Designing a nanobody against a Roadblock/LAMTOR2 domain-containing protein

The nanobody covered a surface of the target, a Roadblock/LAMTOR2 domain-containing protein, where strands, loops and helices met the C-terminal tail. Hydrophobic side chains lay across this patch, with acidic ones beside them. All structures and binding outcomes here were computed by a model, and none was measured experimentally.

Target sequence: MDEVLKEILRLEHSKGALVVGRDGLVISSVGMVDLDIDTVGALASSTLGTTEVLGEEAKLGKLDQIILQYKDGIALVQIISDEWILFLMGDRSMNIGMARYVIRKVAPKIVESLTKSF

Starting nanobody: QVQLQESGGGLVQAGGSLRLSCTYSGQTSRIFLLGWFRQAPGKERETVATIPVSTGRTQYADAVKGRFTISRDNAKDTVYLEMNSLKPEDTAVYYCASRYRTEEYTPAPNWGQGTQVTVSS

Here is the predicted structure of the unmutated complex.
Amino acid sequence: MDEVLKEILRLEHSKGALVVGRDGLVISSVGMVDLDIDTVGALASSTLGTTEVLGEEAKLGKLDQIILQYKDGIALVQIISDEWILFLMGDRSMNIGMARYVIRKVAPKIVESLTKSF
Amino acid sequence: QVQLQESGGGLVQAGGSLRLSCTYSGQTSRIFLLGWFRQAPGKERETVATIPVSTGRTQYADAVKGRFTISRDNAKDTVYLEMNSLKPEDTAVYYCASRYRTEEYTPAPNWGQGTQVTVSS
Repeated sequence: MDEVLKEILRLEHSKGALVVGRDGLVISSVGMVDLDIDTVGALASSTLGTTEVLGEEAKLGKLDQIILQYKDGIALVQIISDEWILFLMGDRSMNIGMARYVIRKVAPKIVESLTKSF
Repeated sequence: QVQLQESGGGLVQAGGSLRLSCTYSGQTSRIFLLGWFRQAPGKERETVATIPVSTGRTQYADAVKGRFTISRDNAKDTVYLEMNSLKPEDTAVYYCASRYRTEEYTPAPNWGQGTQVTVSS
């Protein structure tokens, strides 16, 4: 698991990543230095839920991904299965297109690691 | 740490039914996946059924689909395996297992001691 999640952090300007359950439980964390990991994970899960409702009310269909641009950084919240969410953060120089590509490559590996390795 | 305790195994005739229980205790708020596994003599341990805590969407091995049901009672911190239409090939030691998040934010497994199910022809 740690090696798969660490692969995401090889992306230039990335700072941290979480795997979080739909219920807000953080399952895995890399690179979240000096942050309240449980609070960030719970907020990512809550944000996803609210954003799903927005898409339904606006008749935009199923949510795929959330991209958040802040003054000092970028965050992505990606649905990776029915059960789990990937949160990725980086500074303002992080390339969103490359981040999305890396996430697509590693997301199946994360899901397999969580389900196949009892 | 999470502790798991199975109960409900025993001897049953083919075609019969049995309900296994597994209580979990300790740092149970960090459990994200629960399951039942089995190991017959001379065989590798195999998955029987799993249930993720977040969604409750169950998964089953092909050999038990339609006959076994996994369920969870959150109020009792208990996961069940309802086994119907039992066959002699279901004879095995059945294990409850969990995946939980450690204090280091990594997933880890935990296993129960096992309970014997014997199905006579």

Residues are numbered sequentially along each chain, not by an antibody scheme. At the start, the binder's Phe32 rested against target Ile27, Trp84 and Leu114, while its Arg101 and Tyr105 reached target Asp38. Several binder side chains surrounded Phe118, the target's terminal residue. Each round was built on and compared with the baseline, the best design up to that point.

Round 1 changed binder arginine 30 to leucine and leucine 33 to arginine in CDR1, and proline 52 to phenylalanine in CDR2. Predicted binding was far weaker. The original residues had grazed target Leu25, leaned on Phe118 and contacted Glu83, respectively. The variant could not be placed reliably, so its contacts were unknown, and it was dropped.

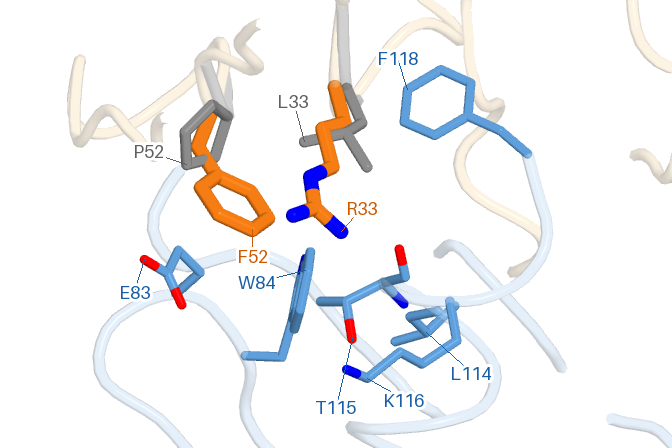
Leucine 33 to arginine and proline 52 to phenylalanine, overlaid on the earlier pose near target Glu83, Trp84 and Phe118, with old side chains gray, new ones orange and target residues blue. Only one of the repeated predictions is pictured each time, with dashes for its possible hydrogen bonds; some don't hold up in repeat predictions, and the text doesn't count them.

Round 2 tested leucine 33 to arginine alone and gave a large predicted loss. No dependable pose emerged. In this background, giving up a hydrophobic neighbor of target Phe118 may have left that ring poorly held. The baseline stood.

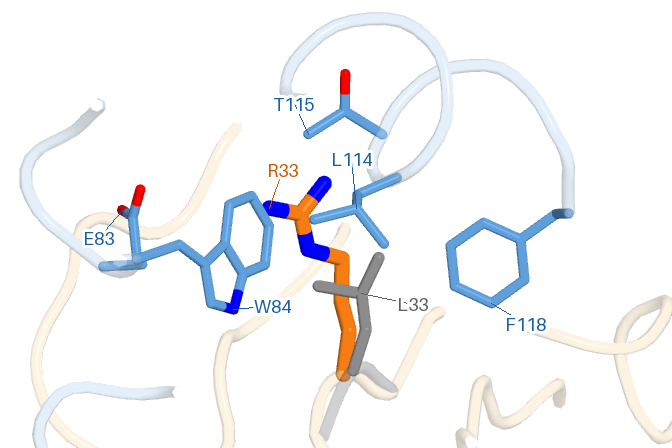
Leucine 33 to arginine, overlaid on the earlier pose near target Glu83, Thr115 and Phe118.

In round 3, proline 52 to phenylalanine alone also greatly reduced predicted binding. Proline had sat against target Glu83, but the variant's placement was too uncertain to show what the larger ring did. The starting design remained the baseline.

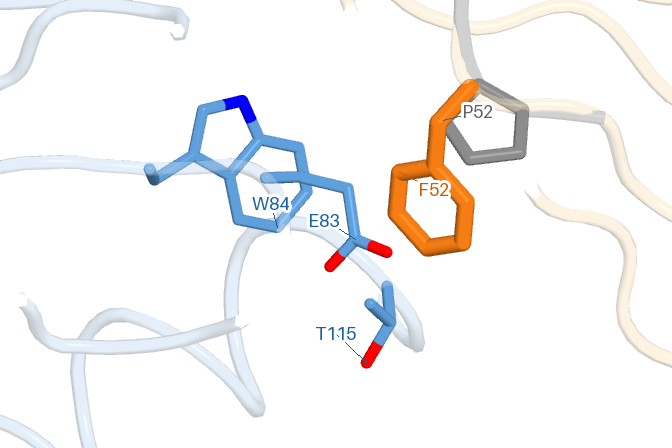
Proline 52 to phenylalanine, with target Glu83, Trp84 and Thr115.

Round 4 combined arginine 30 to leucine and leucine 33 to arginine with proline 109 to phenylalanine in CDR3, and predicted binding was stronger. Position 30 still only grazed target Leu25. Arg33 formed a salt bridge with target Glu83 and lay against Thr115, while Phe109 took over proline's contact with target Phe118. The binder's framework residues Arg45 and Thr47 gained hydrogen bonds to the Phe118 backbone, although its Trp111 left that residue and its Tyr105 lost a backbone bond to target Ser29. All three mutations entered the baseline.

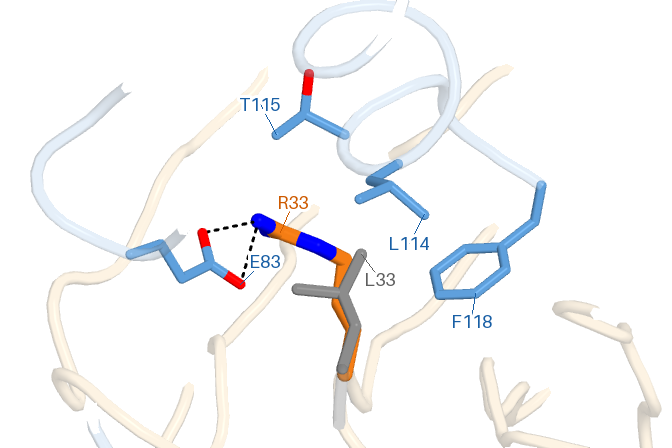
Leucine 33 to arginine, with target Glu83, Leu114, Thr115 and Phe118.

Round 5 repeated proline 52 to phenylalanine, this time for a predicted gain, and it was kept. The ring retained contact with target Glu83 and also reached Trp84, a suitable aromatic partner. Binder Arg33 traded its salt bridge for hydrogen bonds to the backbone of target Leu114 and Thr115, and met Phe118. This design differed from the round 1 variant only by Phe109, so that residue made the combination workable, perhaps by holding the target's terminal ring more securely.

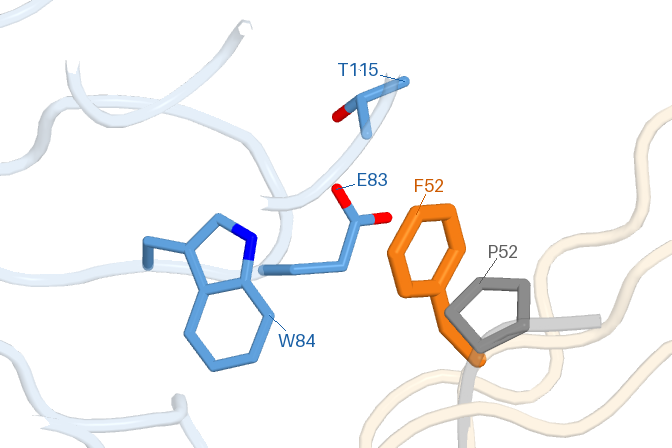
Proline 52 to phenylalanine beside target Glu83, Trp84 and Thr115.

Round 6 changed arginine 99 to methionine and arginine 101 to asparagine in CDR3, which was expected to reduce affinity sharply. Arg99 had bonded to the backbone of target Ser113 and touched Phe118. Arg101 had bonded to the backbone of target Val26 and paired with Asp38, a salt bridge that neutral asparagine cannot make. The variant had no reliable pose and was discarded.

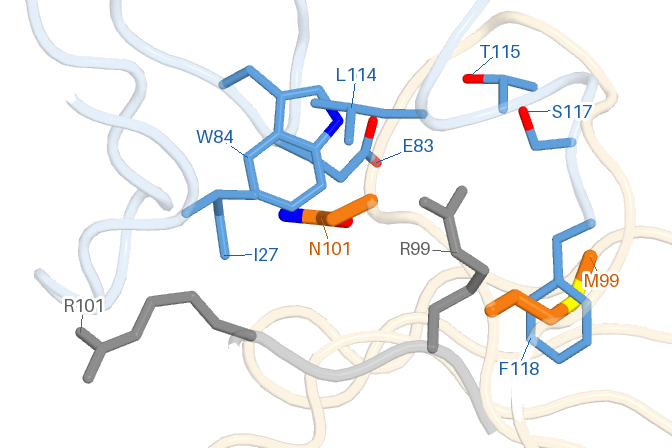
Arginine 99 to methionine and arginine 101 to asparagine, overlaid on the earlier pose near target Ile27, Leu114 and Phe118.

Round 7 brought phenylalanine 32 to isoleucine and leucine 34 to isoleucine in CDR1, with serine 54 to isoleucine in CDR2. Predicted binding was much weaker, and none was kept. Ile54 added target Gly21 and Trp84 to serine's contact with Asp23, and position 34 stayed peripheral. However, Ile32 fell short of target Leu114, and binder Phe52 and Pro107 also lost contacts. The smaller side chain at 32 may have underfilled the hydrophobic patch.

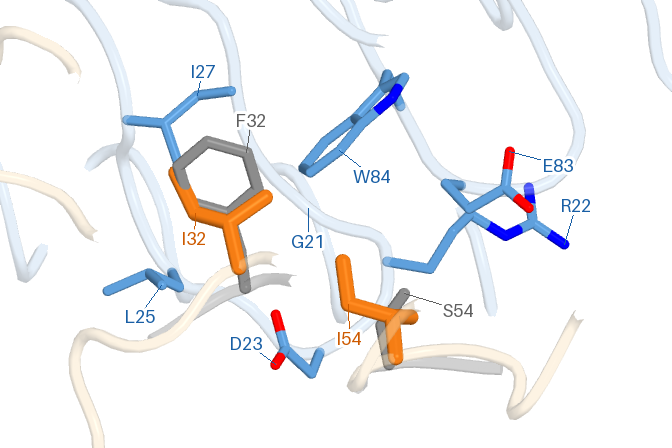
Serine 54 to isoleucine and phenylalanine 32 to isoleucine, with target Gly21, Asp23, Ile27 and Trp84.

In round 8, isoleucine 31 to methionine and leucine 34 to phenylalanine in CDR1, plus threonine 55 to histidine in CDR2, produced a predicted loss. His55 preserved the hydrogen bond to target Glu83, Met31 lost a faint contact with target Leu25, and Phe34 remained marginal. Binder Phe32 lost target Leu114 and binder Phe52 lost target Trp84, suggesting an indirect disturbance of the loops. The baseline was retained.

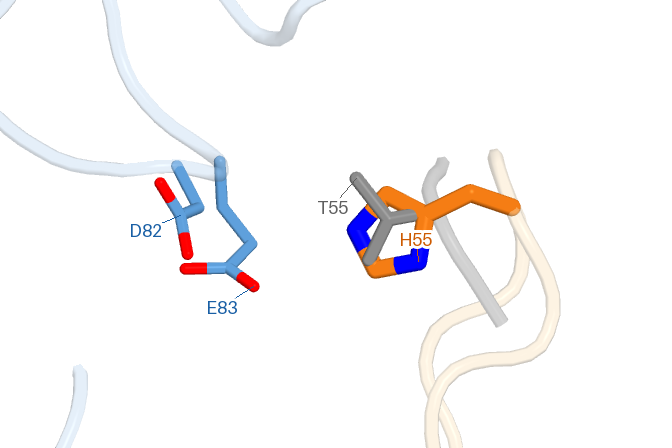
Threonine 55 to histidine, with target Asp82 and Glu83.

Round 9 changed leucine 30 to methionine and arginine 101 to aspartate, and predicted binding fell steeply. The variant could not be positioned with confidence and was set aside. Leu30 had hardly met the target, so the likelier cause was replacing the positive partner of target Asp38 with a negative charge.

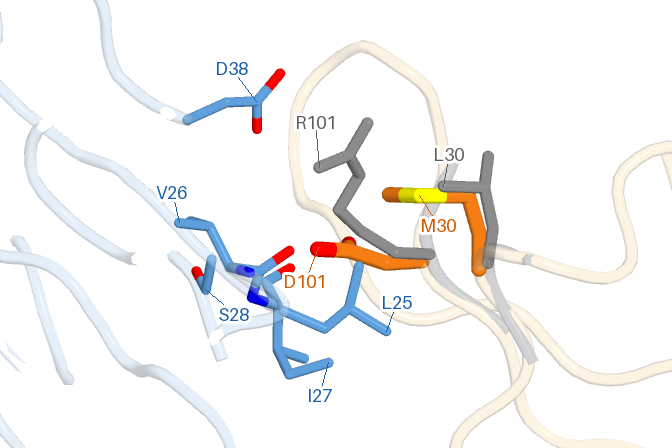
Arginine 101 to aspartate and leucine 30 to methionine, overlaid on the earlier pose near target Leu25, Val26 and Asp38.

Round 10, glutamate 103 to serine in CDR3, left predicted binding essentially unchanged. Neither side chain made lasting contact with the target, and the mutation was not adopted.

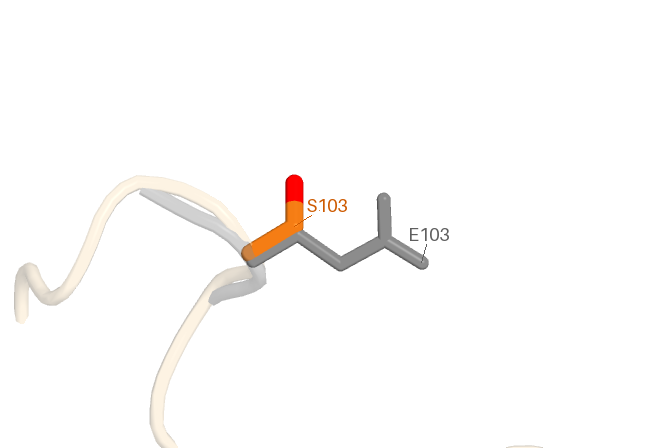
Glutamate 103 to serine, with no target residue near enough to draw.

Round 11 paired leucine 34 to asparagine with threonine 106 to serine in CDR3, and predicted binding was about the same. Position 34 still skimmed target Phe118, while Ser106 brushed target Asp2 as well as Ile27. Such light contacts apparently mattered little, and the baseline stayed.

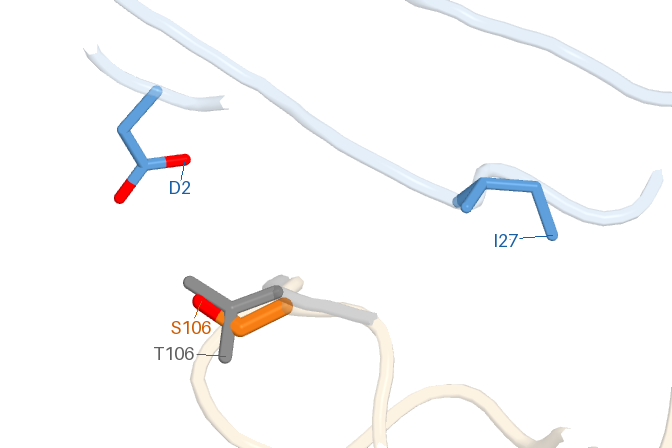
Threonine 106 to serine, with target Asp2 and Ile27.

Round 12 introduced isoleucine 31 to arginine, leucine 34 to methionine and, in CDR3, proline 107 to glutamine. The predicted loss was large, and the set was rejected. Of the original residues, only Pro107 had made close contacts, with target Met1, Ile27 and Leu114. A flexible, polar replacement may have unsettled CDR3, but no trustworthy pose was available to support this.

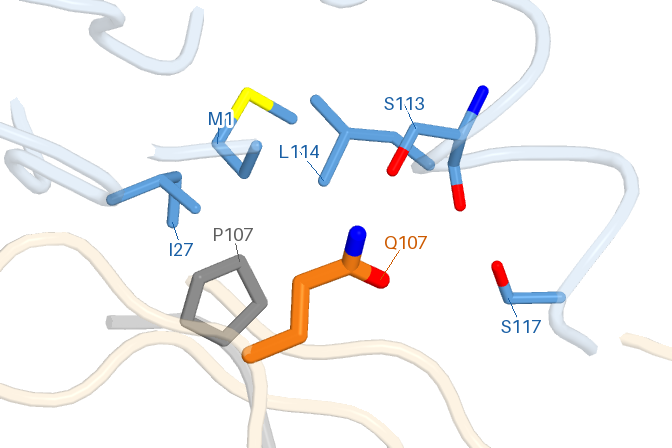
Proline 107 to glutamine, overlaid on the earlier pose near target Met1, Ile27 and Leu114.

In round 13, phenylalanine 32 to valine, arginine 33 to valine and arginine 99 to tyrosine made predicted binding far weaker. Valine could offer neither Phe32's broad hydrophobic surface nor Arg33's side-chain bonds to the target backbone. With three changes and an uncertain pose, the cause could not be isolated. The baseline held.

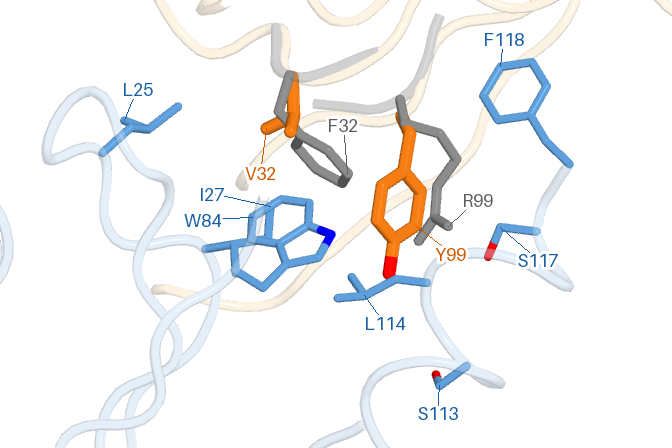
Arginine 99 to tyrosine and phenylalanine 32 to valine, with target Ile27, Trp84, Leu114 and Phe118.

Round 14 changed serine 29 to asparagine in CDR1 and arginine 99 to valine, and predicted binding improved. Binder position 29 still just brushed target Leu25. Val99 gave up the bond to target Ser113 and most contact with Phe118, and binder Pro107 drew away from target Ile27 and Leu114. In exchange, binder Arg33 bonded to the backbone of target Lys116, and binder Arg45 and Thr47 to that of Phe118. A smaller residue at 99 may have let the tail settle against the framework, though neither mutation was tested alone. Both were carried forward.

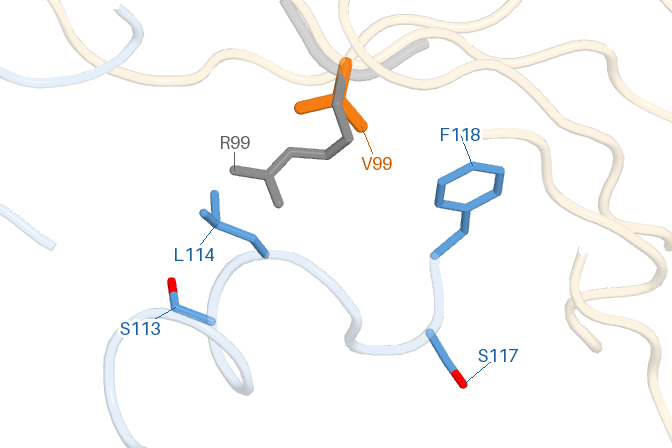
Arginine 99 to valine, with target Ser113, Leu114, Ser117 and Phe118.

Round 15, glutamate 104 to aspartate with phenylalanine 109 to valine in CDR3, was expected to reduce affinity. Position 104 had no stable target contact either way. Val109 still met target Phe118 and binder Val99 gained contact with the tail, but the backbone bonds acquired in round 14 disappeared. This again suggested that an aromatic ring at 109 helped position the tail. Neither mutation was kept.

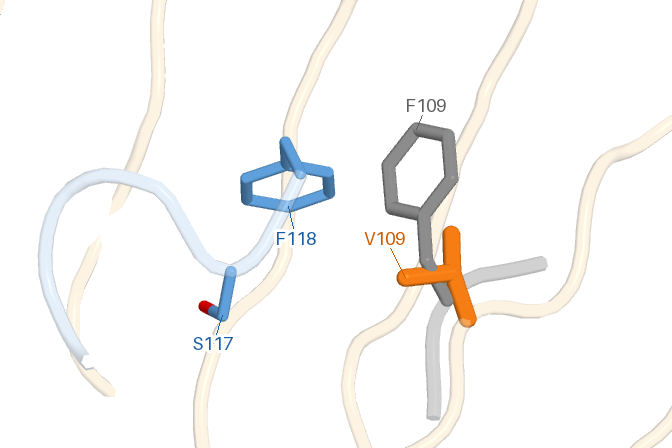
Phenylalanine 109 to valine, with target Ser117 and Phe118.

Round 16 changed glycine 35 to leucine in CDR1, and predicted binding was weaker. Leucine pressed against target Phe118, which glycine had scarcely reached, but binder Arg33 and Thr47 lost their hold on that residue. The added bulk probably crowded the pocket, and glycine stayed.

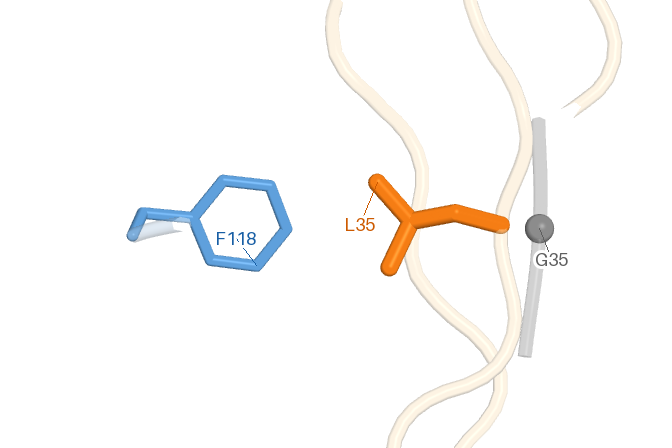
Glycine 35 to leucine, with target Phe118.

The best design came from round 14, with far stronger predicted binding than the start and a confidently modelled interface. It carried serine 29 to asparagine, arginine 30 to leucine, leucine 33 to arginine, proline 52 to phenylalanine, arginine 99 to valine and proline 109 to phenylalanine.

Final nanobody: QVQLQESGGGLVQAGGSLRLSCTYSGQTNLIFRLGWFRQAPGKERETVATIFVSTGRTQYADAVKGRFTISRDNAKDTVYLEMNSLKPEDTAVYYCASVYRTEEYTPAFNWGQGTQVTVSS

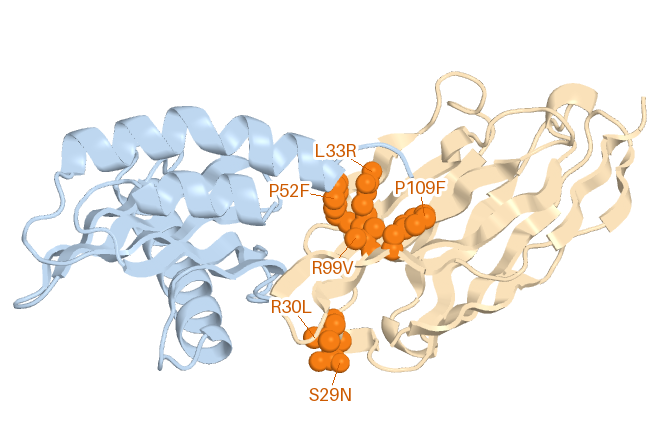
The final complex, with the target pale blue, the binder pale orange and side chains that differ from the start as orange spheres.

Overall, the predictions favored a binder that enclosed target Phe118 and hydrogen-bonded to the tail's backbone. The binder's Phe37, Ala97 and aromatic Phe109 lined the pocket, while Arg33, Arg45 and Thr47 supplied the bonds. They also favored aromatic rings at binder positions 32 and 52 against target Trp84, and positive or hydrogen-bonding partners for the target's acids: Thr55 and Arg57 for Glu83, and Arg101 and Tyr105 for Asp38. Binder Arg33 and Phe52 were favored only in designs containing Phe109, so a mutation's predicted value depended on its neighbors.

The predictions disfavored bulk at binder position 35, along with combinations that shrank 32 or 109, removed the positive charge at 101 or replaced Pro107. A compact valine suited position 99, and serine at 103 or 106 made little difference.